User: What surface does this nanobody cover on its target, a YbjN domain-containing protein from Thermaceae?

Target: MVWQEQSLTPKQRLVYDLLRHVPGFRPFLDPEGNTVLLFKESGGEALALVGVGWQSEEAILVLQARVEGLGEFSPSLANAWNAAKRWPRAWVREGGVVLDFQVFLPGEVDVELLGSLLLPVLAGVGEFLSWAVERTREMPPVA

Starting nanobody: QVQLVESGGGLVQPGRSLRLSCAASGYTVSSYLMAWYRQAPGKQRELVASIDIDDDTFYADSVKGRFTISRDNGKNTVYLQMNSLKPEDTAVYYCNVNFNDYWGQGTQVTVSS

Advisor: It covers several strands and adjoining loops, where hydrophobic side chains lie among charged ones. Residues are numbered sequentially along each chain, without an antibody scheme. All structures and outcomes here are computed predictions, untested by experiment.

User: How does p.Ser50Lys + p.Ile53Trp fare against the starting design, our baseline?

Advisor: It is predicted to fare far worse. In the baseline's CDR2, Ser50 grazes target Leu47 and Ile53 rests on target Phe28. The larger replacements may crowd the interface, but the mutant cannot be placed reliably.

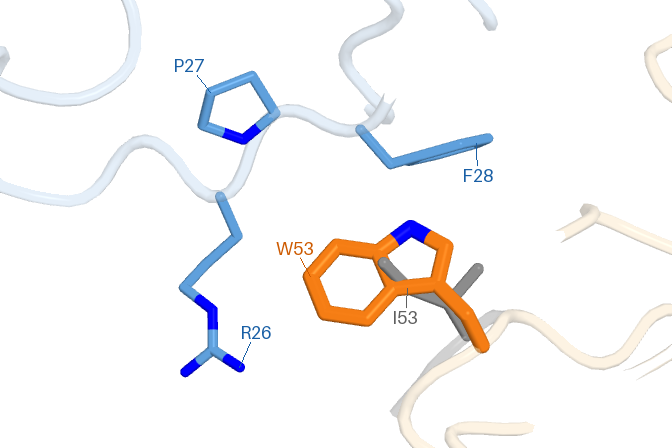
p.Ile53Trp is overlaid on the baseline pose near target Arg26 and Phe28, with the old side chain gray, the new orange and the target blue. Throughout, dashed lines are the polar contacts of just the one model drawn; the text follows the consensus of the predictions, so the two can differ.

User: Does p.Tyr32Gly + p.Phe58Asp hurt binding?

Advisor: Yes, predicted binding suffers greatly. CDR1's Tyr32 lies against target Asp30 and Pro31, and CDR2's Phe58 against target Glu45 and Leu47. Both rings disappear and no clear pose emerges, so either loss could matter.

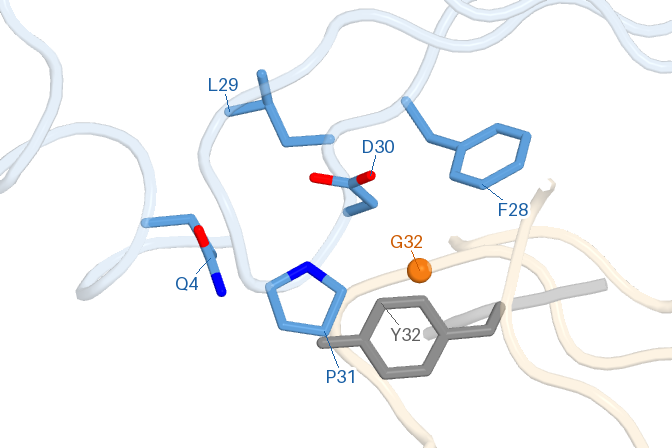
p.Tyr32Gly is shown with target Asp30 and Pro31.

User: Can p.Asp54Ala + p.Phe58Tyr + p.Asn100Ser out-bind the baseline?

Advisor: No, it is predicted to fall short. CDR2 loses the charge that pairs Asp54 with target Arg26 and gains a hydroxyl at 58, while CDR3's Asn100, which skims target Arg66, shrinks. The new contacts are uncertain, and the effects cannot be separated.

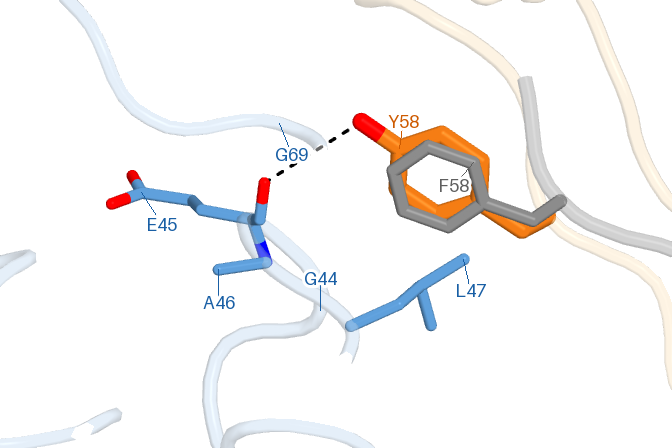
p.Phe58Tyr is shown with target Glu45 and Leu47.

User: How does p.Tyr32Leu + p.Phe58Leu compare?

Advisor: It comes out far worse in the predictions, with no dependable pose. Leucine is hydrophobic but may not reproduce the fit of binder Tyr32 on target Pro31, or binder Phe58 on target Leu47.

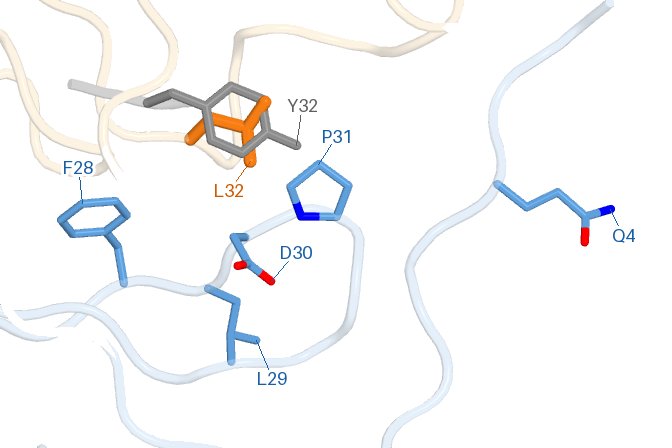
p.Tyr32Leu appears beside target Asp30 and Pro31.

User: Does p.Ile53Asp + p.Asp54Gly + p.Asn100Ser weaken binding?

Advisor: Yes, modelled binding drops sharply. Besides trimming CDR3, it puts a charge where the binder meets target Phe28 and removes the acid paired with target Arg26. Both are plausible costs, though its placement is unresolved.

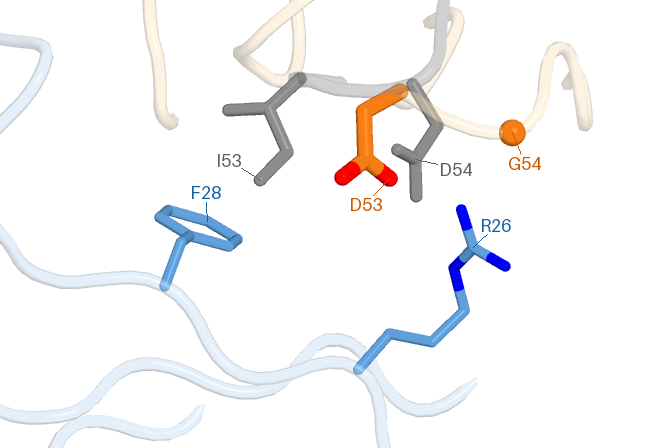
p.Ile53Asp + p.Asp54Gly appears beside target Arg26 and Phe28.

User: Can p.Ser50Ala beat the baseline?

Advisor: No, it is expected to bind less well. Binder Ser50 only brushes target Leu47, and the mutant has no trustworthy pose, so contacts do not explain the cost of losing this hydroxyl.

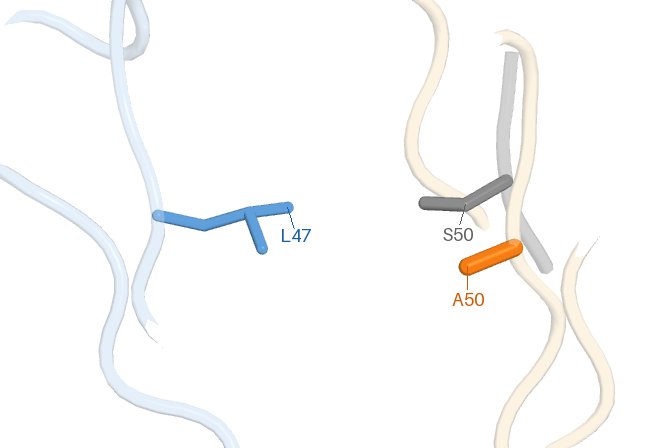
p.Ser50Ala is shown with target Leu47.

User: How does p.Thr28His + p.Asn100Leu fare?

Advisor: Far worse, by prediction. CDR1's Thr28 has no consistent target contact, and CDR3's Asn100 hardly reaches target Arg66. With no settled pose for the mutant, the drop is unexplained.

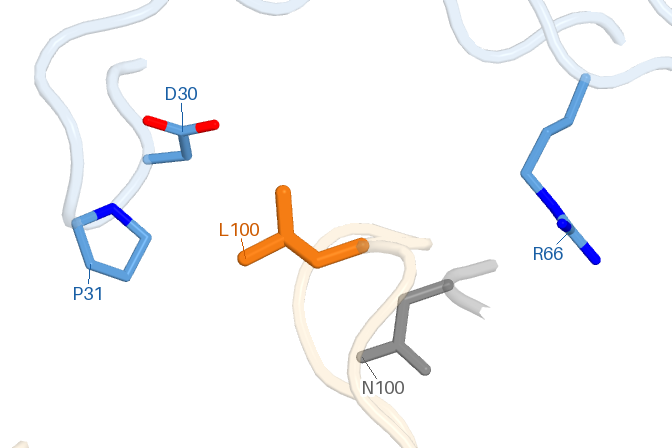
p.Asn100Leu is drawn with target Asp30, Pro31 and Arg66.

User: Does p.Asp101Val hurt binding?

Advisor: Yes, the predicted damage is large. CDR3's Asp101 forms salt bridges with target Arg66 and Arg93. Valine can form neither, and no reliable pose remains, suggesting that this acid anchors the loop.

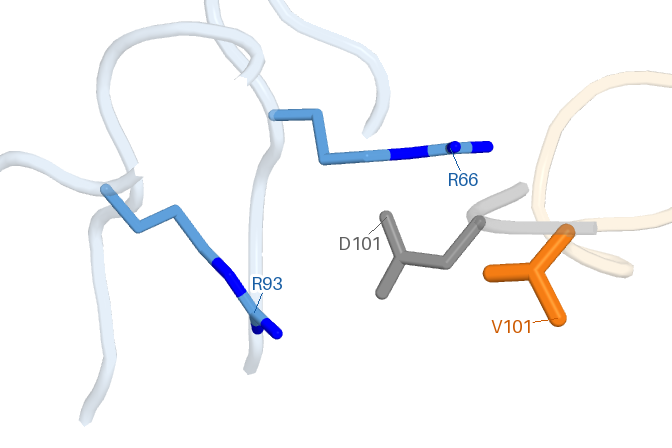
p.Asp101Val is drawn with target Arg66 and Arg93.

User: Can p.Asn98Asp + p.Phe99Arg out-bind the baseline?

Advisor: No, its computed binding falls far short. In CDR3, Asn98 touches target Leu49, and Phe99 nestles among target Leu47, Leu49, Arg66 and Glu68. The mutant's pose is unclear, but charges probably suit those leucines poorly.

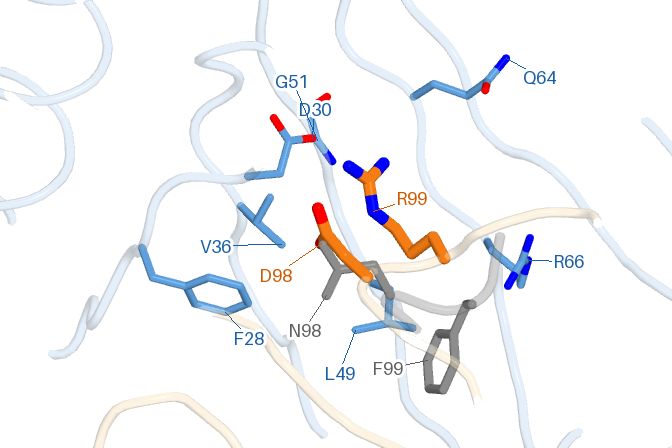
p.Asn98Asp + p.Phe99Arg appears near target Leu49 and Arg66.

User: How does p.Asp52Ser + p.Asp54Ala + p.Asp56Asn compare?

Advisor: It is predicted to do far worse. These CDR2 acids respectively rest on target Leu38, pair with Arg26 and graze Lys40. Neutralizing them all may leave the target's basic residues without partners, though no firm pose supports this.

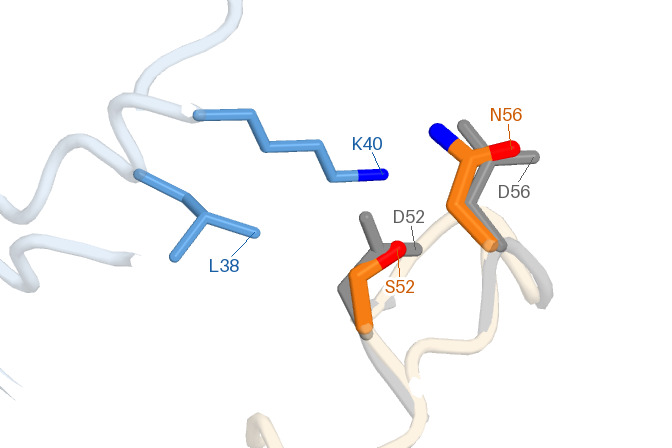
p.Asp52Ser + p.Asp56Asn is overlaid on the baseline pose near target Leu38 and Lys40.

User: Does p.Asp54His hurt binding?

Advisor: No, it is predicted to help, and it becomes the baseline. Binder Asp54's salt bridge to target Arg26 gives way to histidine packing, while binder Asp56 takes over the bridge. The arginine may benefit from having both a ring and an acid beside it. Elsewhere, binder Thr28 meets target Met1 and binder Thr57 gains a backbone hydrogen bond to target Lys40, while binder Tyr27 leaves target Pro31.

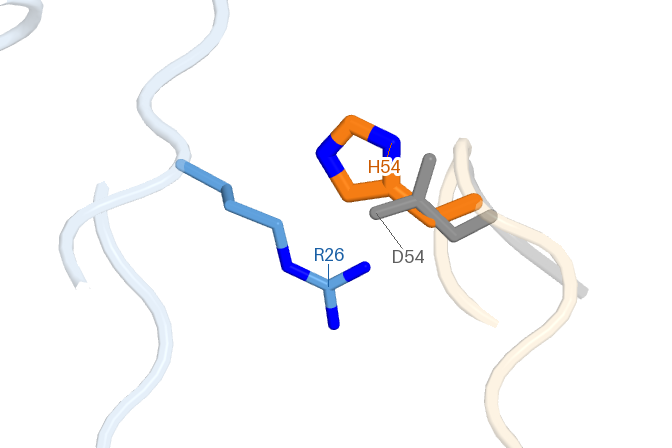
p.Asp54His is shown with target Arg26.

User: Can p.His54Asp + p.Asp56Tyr out-bind this baseline?

Advisor: No, it is predicted to fall far short and cannot be confidently positioned. It replaces both binder residues that engage target Arg26, and restoring the acid at 54 apparently does not compensate.

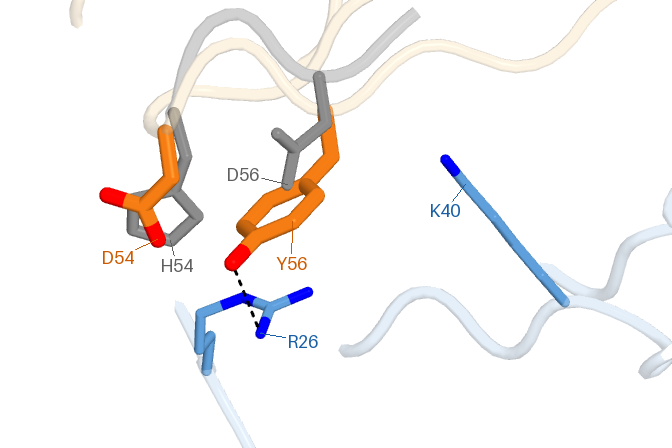
p.His54Asp + p.Asp56Tyr appears near target Arg26 and Lys40.

User: How does p.Phe58Met fare?

Advisor: It fares worse in the predictions. Methionine keeps the ring's contact with target Leu47 but trades Glu45 for Lys40 and Gly44. The binder also loses Thr28's packing on target Met1 and Thr57's hydrogen bond to target Lys40, which may outweigh the new contacts.

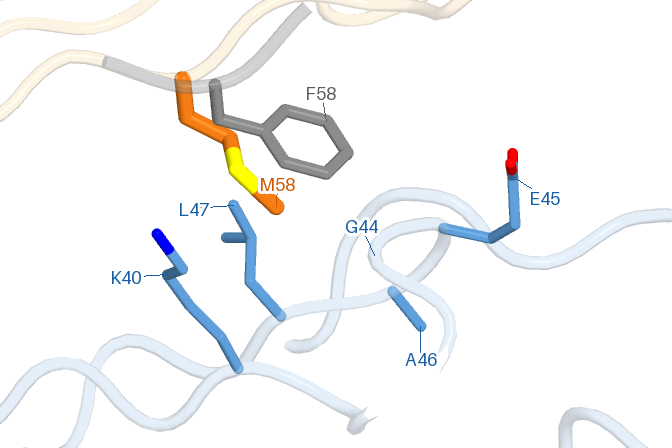
p.Phe58Met is drawn with target Lys40, Gly44, Glu45 and Leu47.

User: Does p.Leu33Ala + p.Ile53Leu weaken binding?

Advisor: Yes, expected binding is much weaker. CDR1's Leu33 sits on target Leu38, and CDR2's Ile53 on target Phe28. Shortening one and reshaping the other may loosen hydrophobic packing, but the resulting arrangement is uncertain.

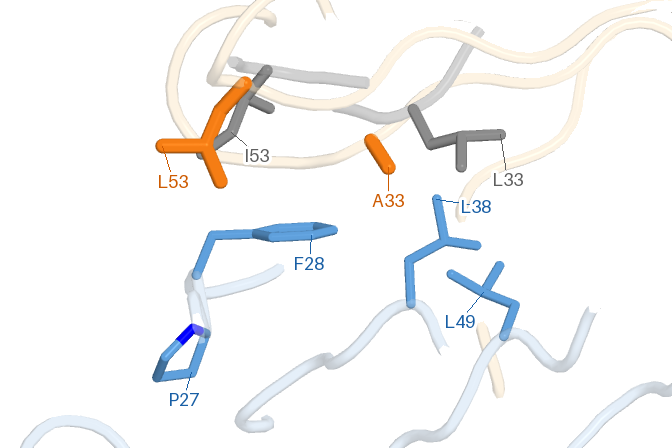
p.Leu33Ala + p.Ile53Leu is shown with target Phe28, Leu38 and Leu49.

User: Can p.Asp56Trp beat the baseline?

Advisor: No, it is predicted to trail badly, with no convincing pose. Tryptophan cannot keep binder Asp56's salt bridge to target Arg26, and its bulk may add to the cost.

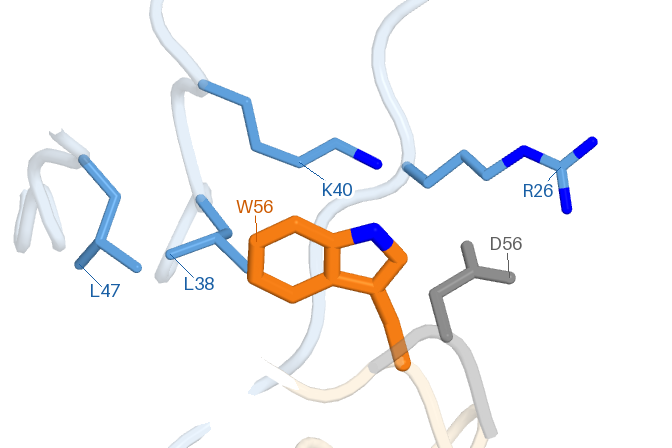
p.Asp56Trp appears near target Arg26, Leu38 and Lys40.

User: How does p.Tyr27Trp + p.Thr28Pro + p.Ile53Pro compare?

Advisor: It is predicted to fare far better, and all three mutations join the baseline. In CDR1, Trp27 reaches target Pro31 where tyrosine has no steady contact, while Pro28 gives up threonine's contact with target Met1. In CDR2, Pro53 keeps isoleucine's contact with target Phe28. Binder Leu33 now meets target Leu49, and binder His54 hydrogen-bonds to the backbone of target Pro27. The prolines may stiffen the loops favorably, but no single mutation can take the credit.

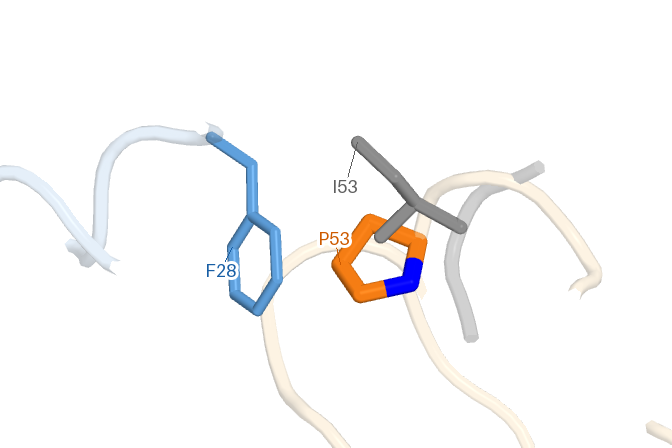
p.Ile53Pro is shown with target Phe28.

User: Does p.Ser50Thr + p.Phe58Asn hurt binding?

Advisor: No, predicted binding improves, and both mutations are kept. Binder Thr50, like serine, carries a hydroxyl and just brushes target Leu47. Binder Asn58 retains the ring's contact with Leu47 and hydrogen-bonds to target Lys40, which loses its bond to binder Thr57. Binder His54 gains packing on target Phe28, and framework Asp61 gains packing and a backbone hydrogen bond with target Glu45. An amide may suit this partly polar spot, though its effect is not isolated.

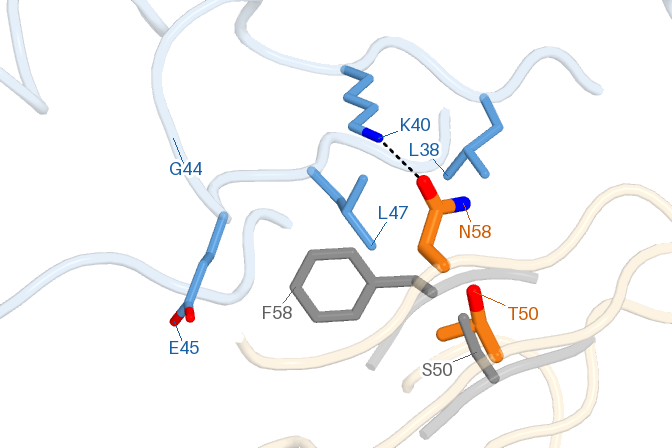
p.Ser50Thr + p.Phe58Asn is drawn with target Lys40, Glu45 and Leu47.

User: Which design is best overall?

Advisor: The one carrying p.Tyr27Trp + p.Thr28Pro + p.Ser50Thr + p.Ile53Pro + p.Asp54His + p.Phe58Asn, predicted to be far better than the start.

Its sequence is: QVQLVESGGGLVQPGRSLRLSCAASGWPVSSYLMAWYRQAPGKQRELVATIDPHDDTNYADSVKGRFTISRDNGKNTVYLQMNSLKPEDTAVYYCNVNFNDYWGQGTQVTVSS

In its confidently modelled interface, binder Pro28 does touch target Met1, and target Pro31 is covered by binder Ser31 and Tyr32 rather than Trp27.

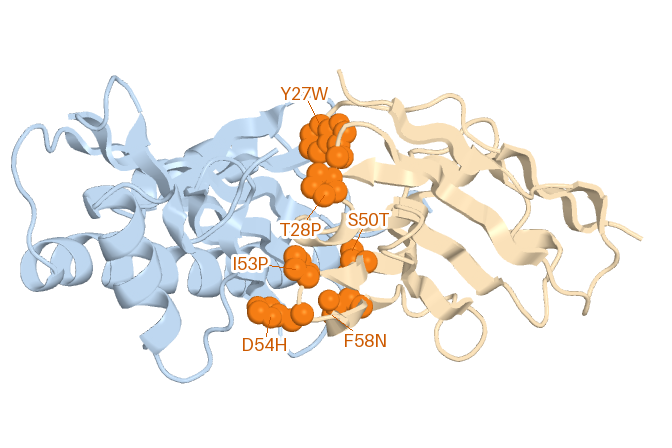
The final complex shows the target in pale blue, the binder in pale orange and the changed side chains as orange spheres.

User: What does this target want from a binder?

Advisor: The predictions favor acids at binder positions 56 and 101, the first facing target Arg26 and the second Arg66 and Arg93, with histidine at 54 beside Arg26. They favor nonpolar packing from binder Leu33 and Phe99 on the target's leucines, Pro53 on target Phe28 and Tyr32 on target Pro31, although those positions change only in combinations. A small hydroxyl-bearing residue at binder 50, Asn58 bonding to target Lys40 and the unchanged framework Tyr37 bonding to target Glu68 complete the preferred interface.

They disfavor hydrophobic replacements for those two acids, alanine at 50 and methionine at 58. Less certainly, they argue against bulky residues at 50 and 53, charges at 98 and 99, and losing the ring at 32.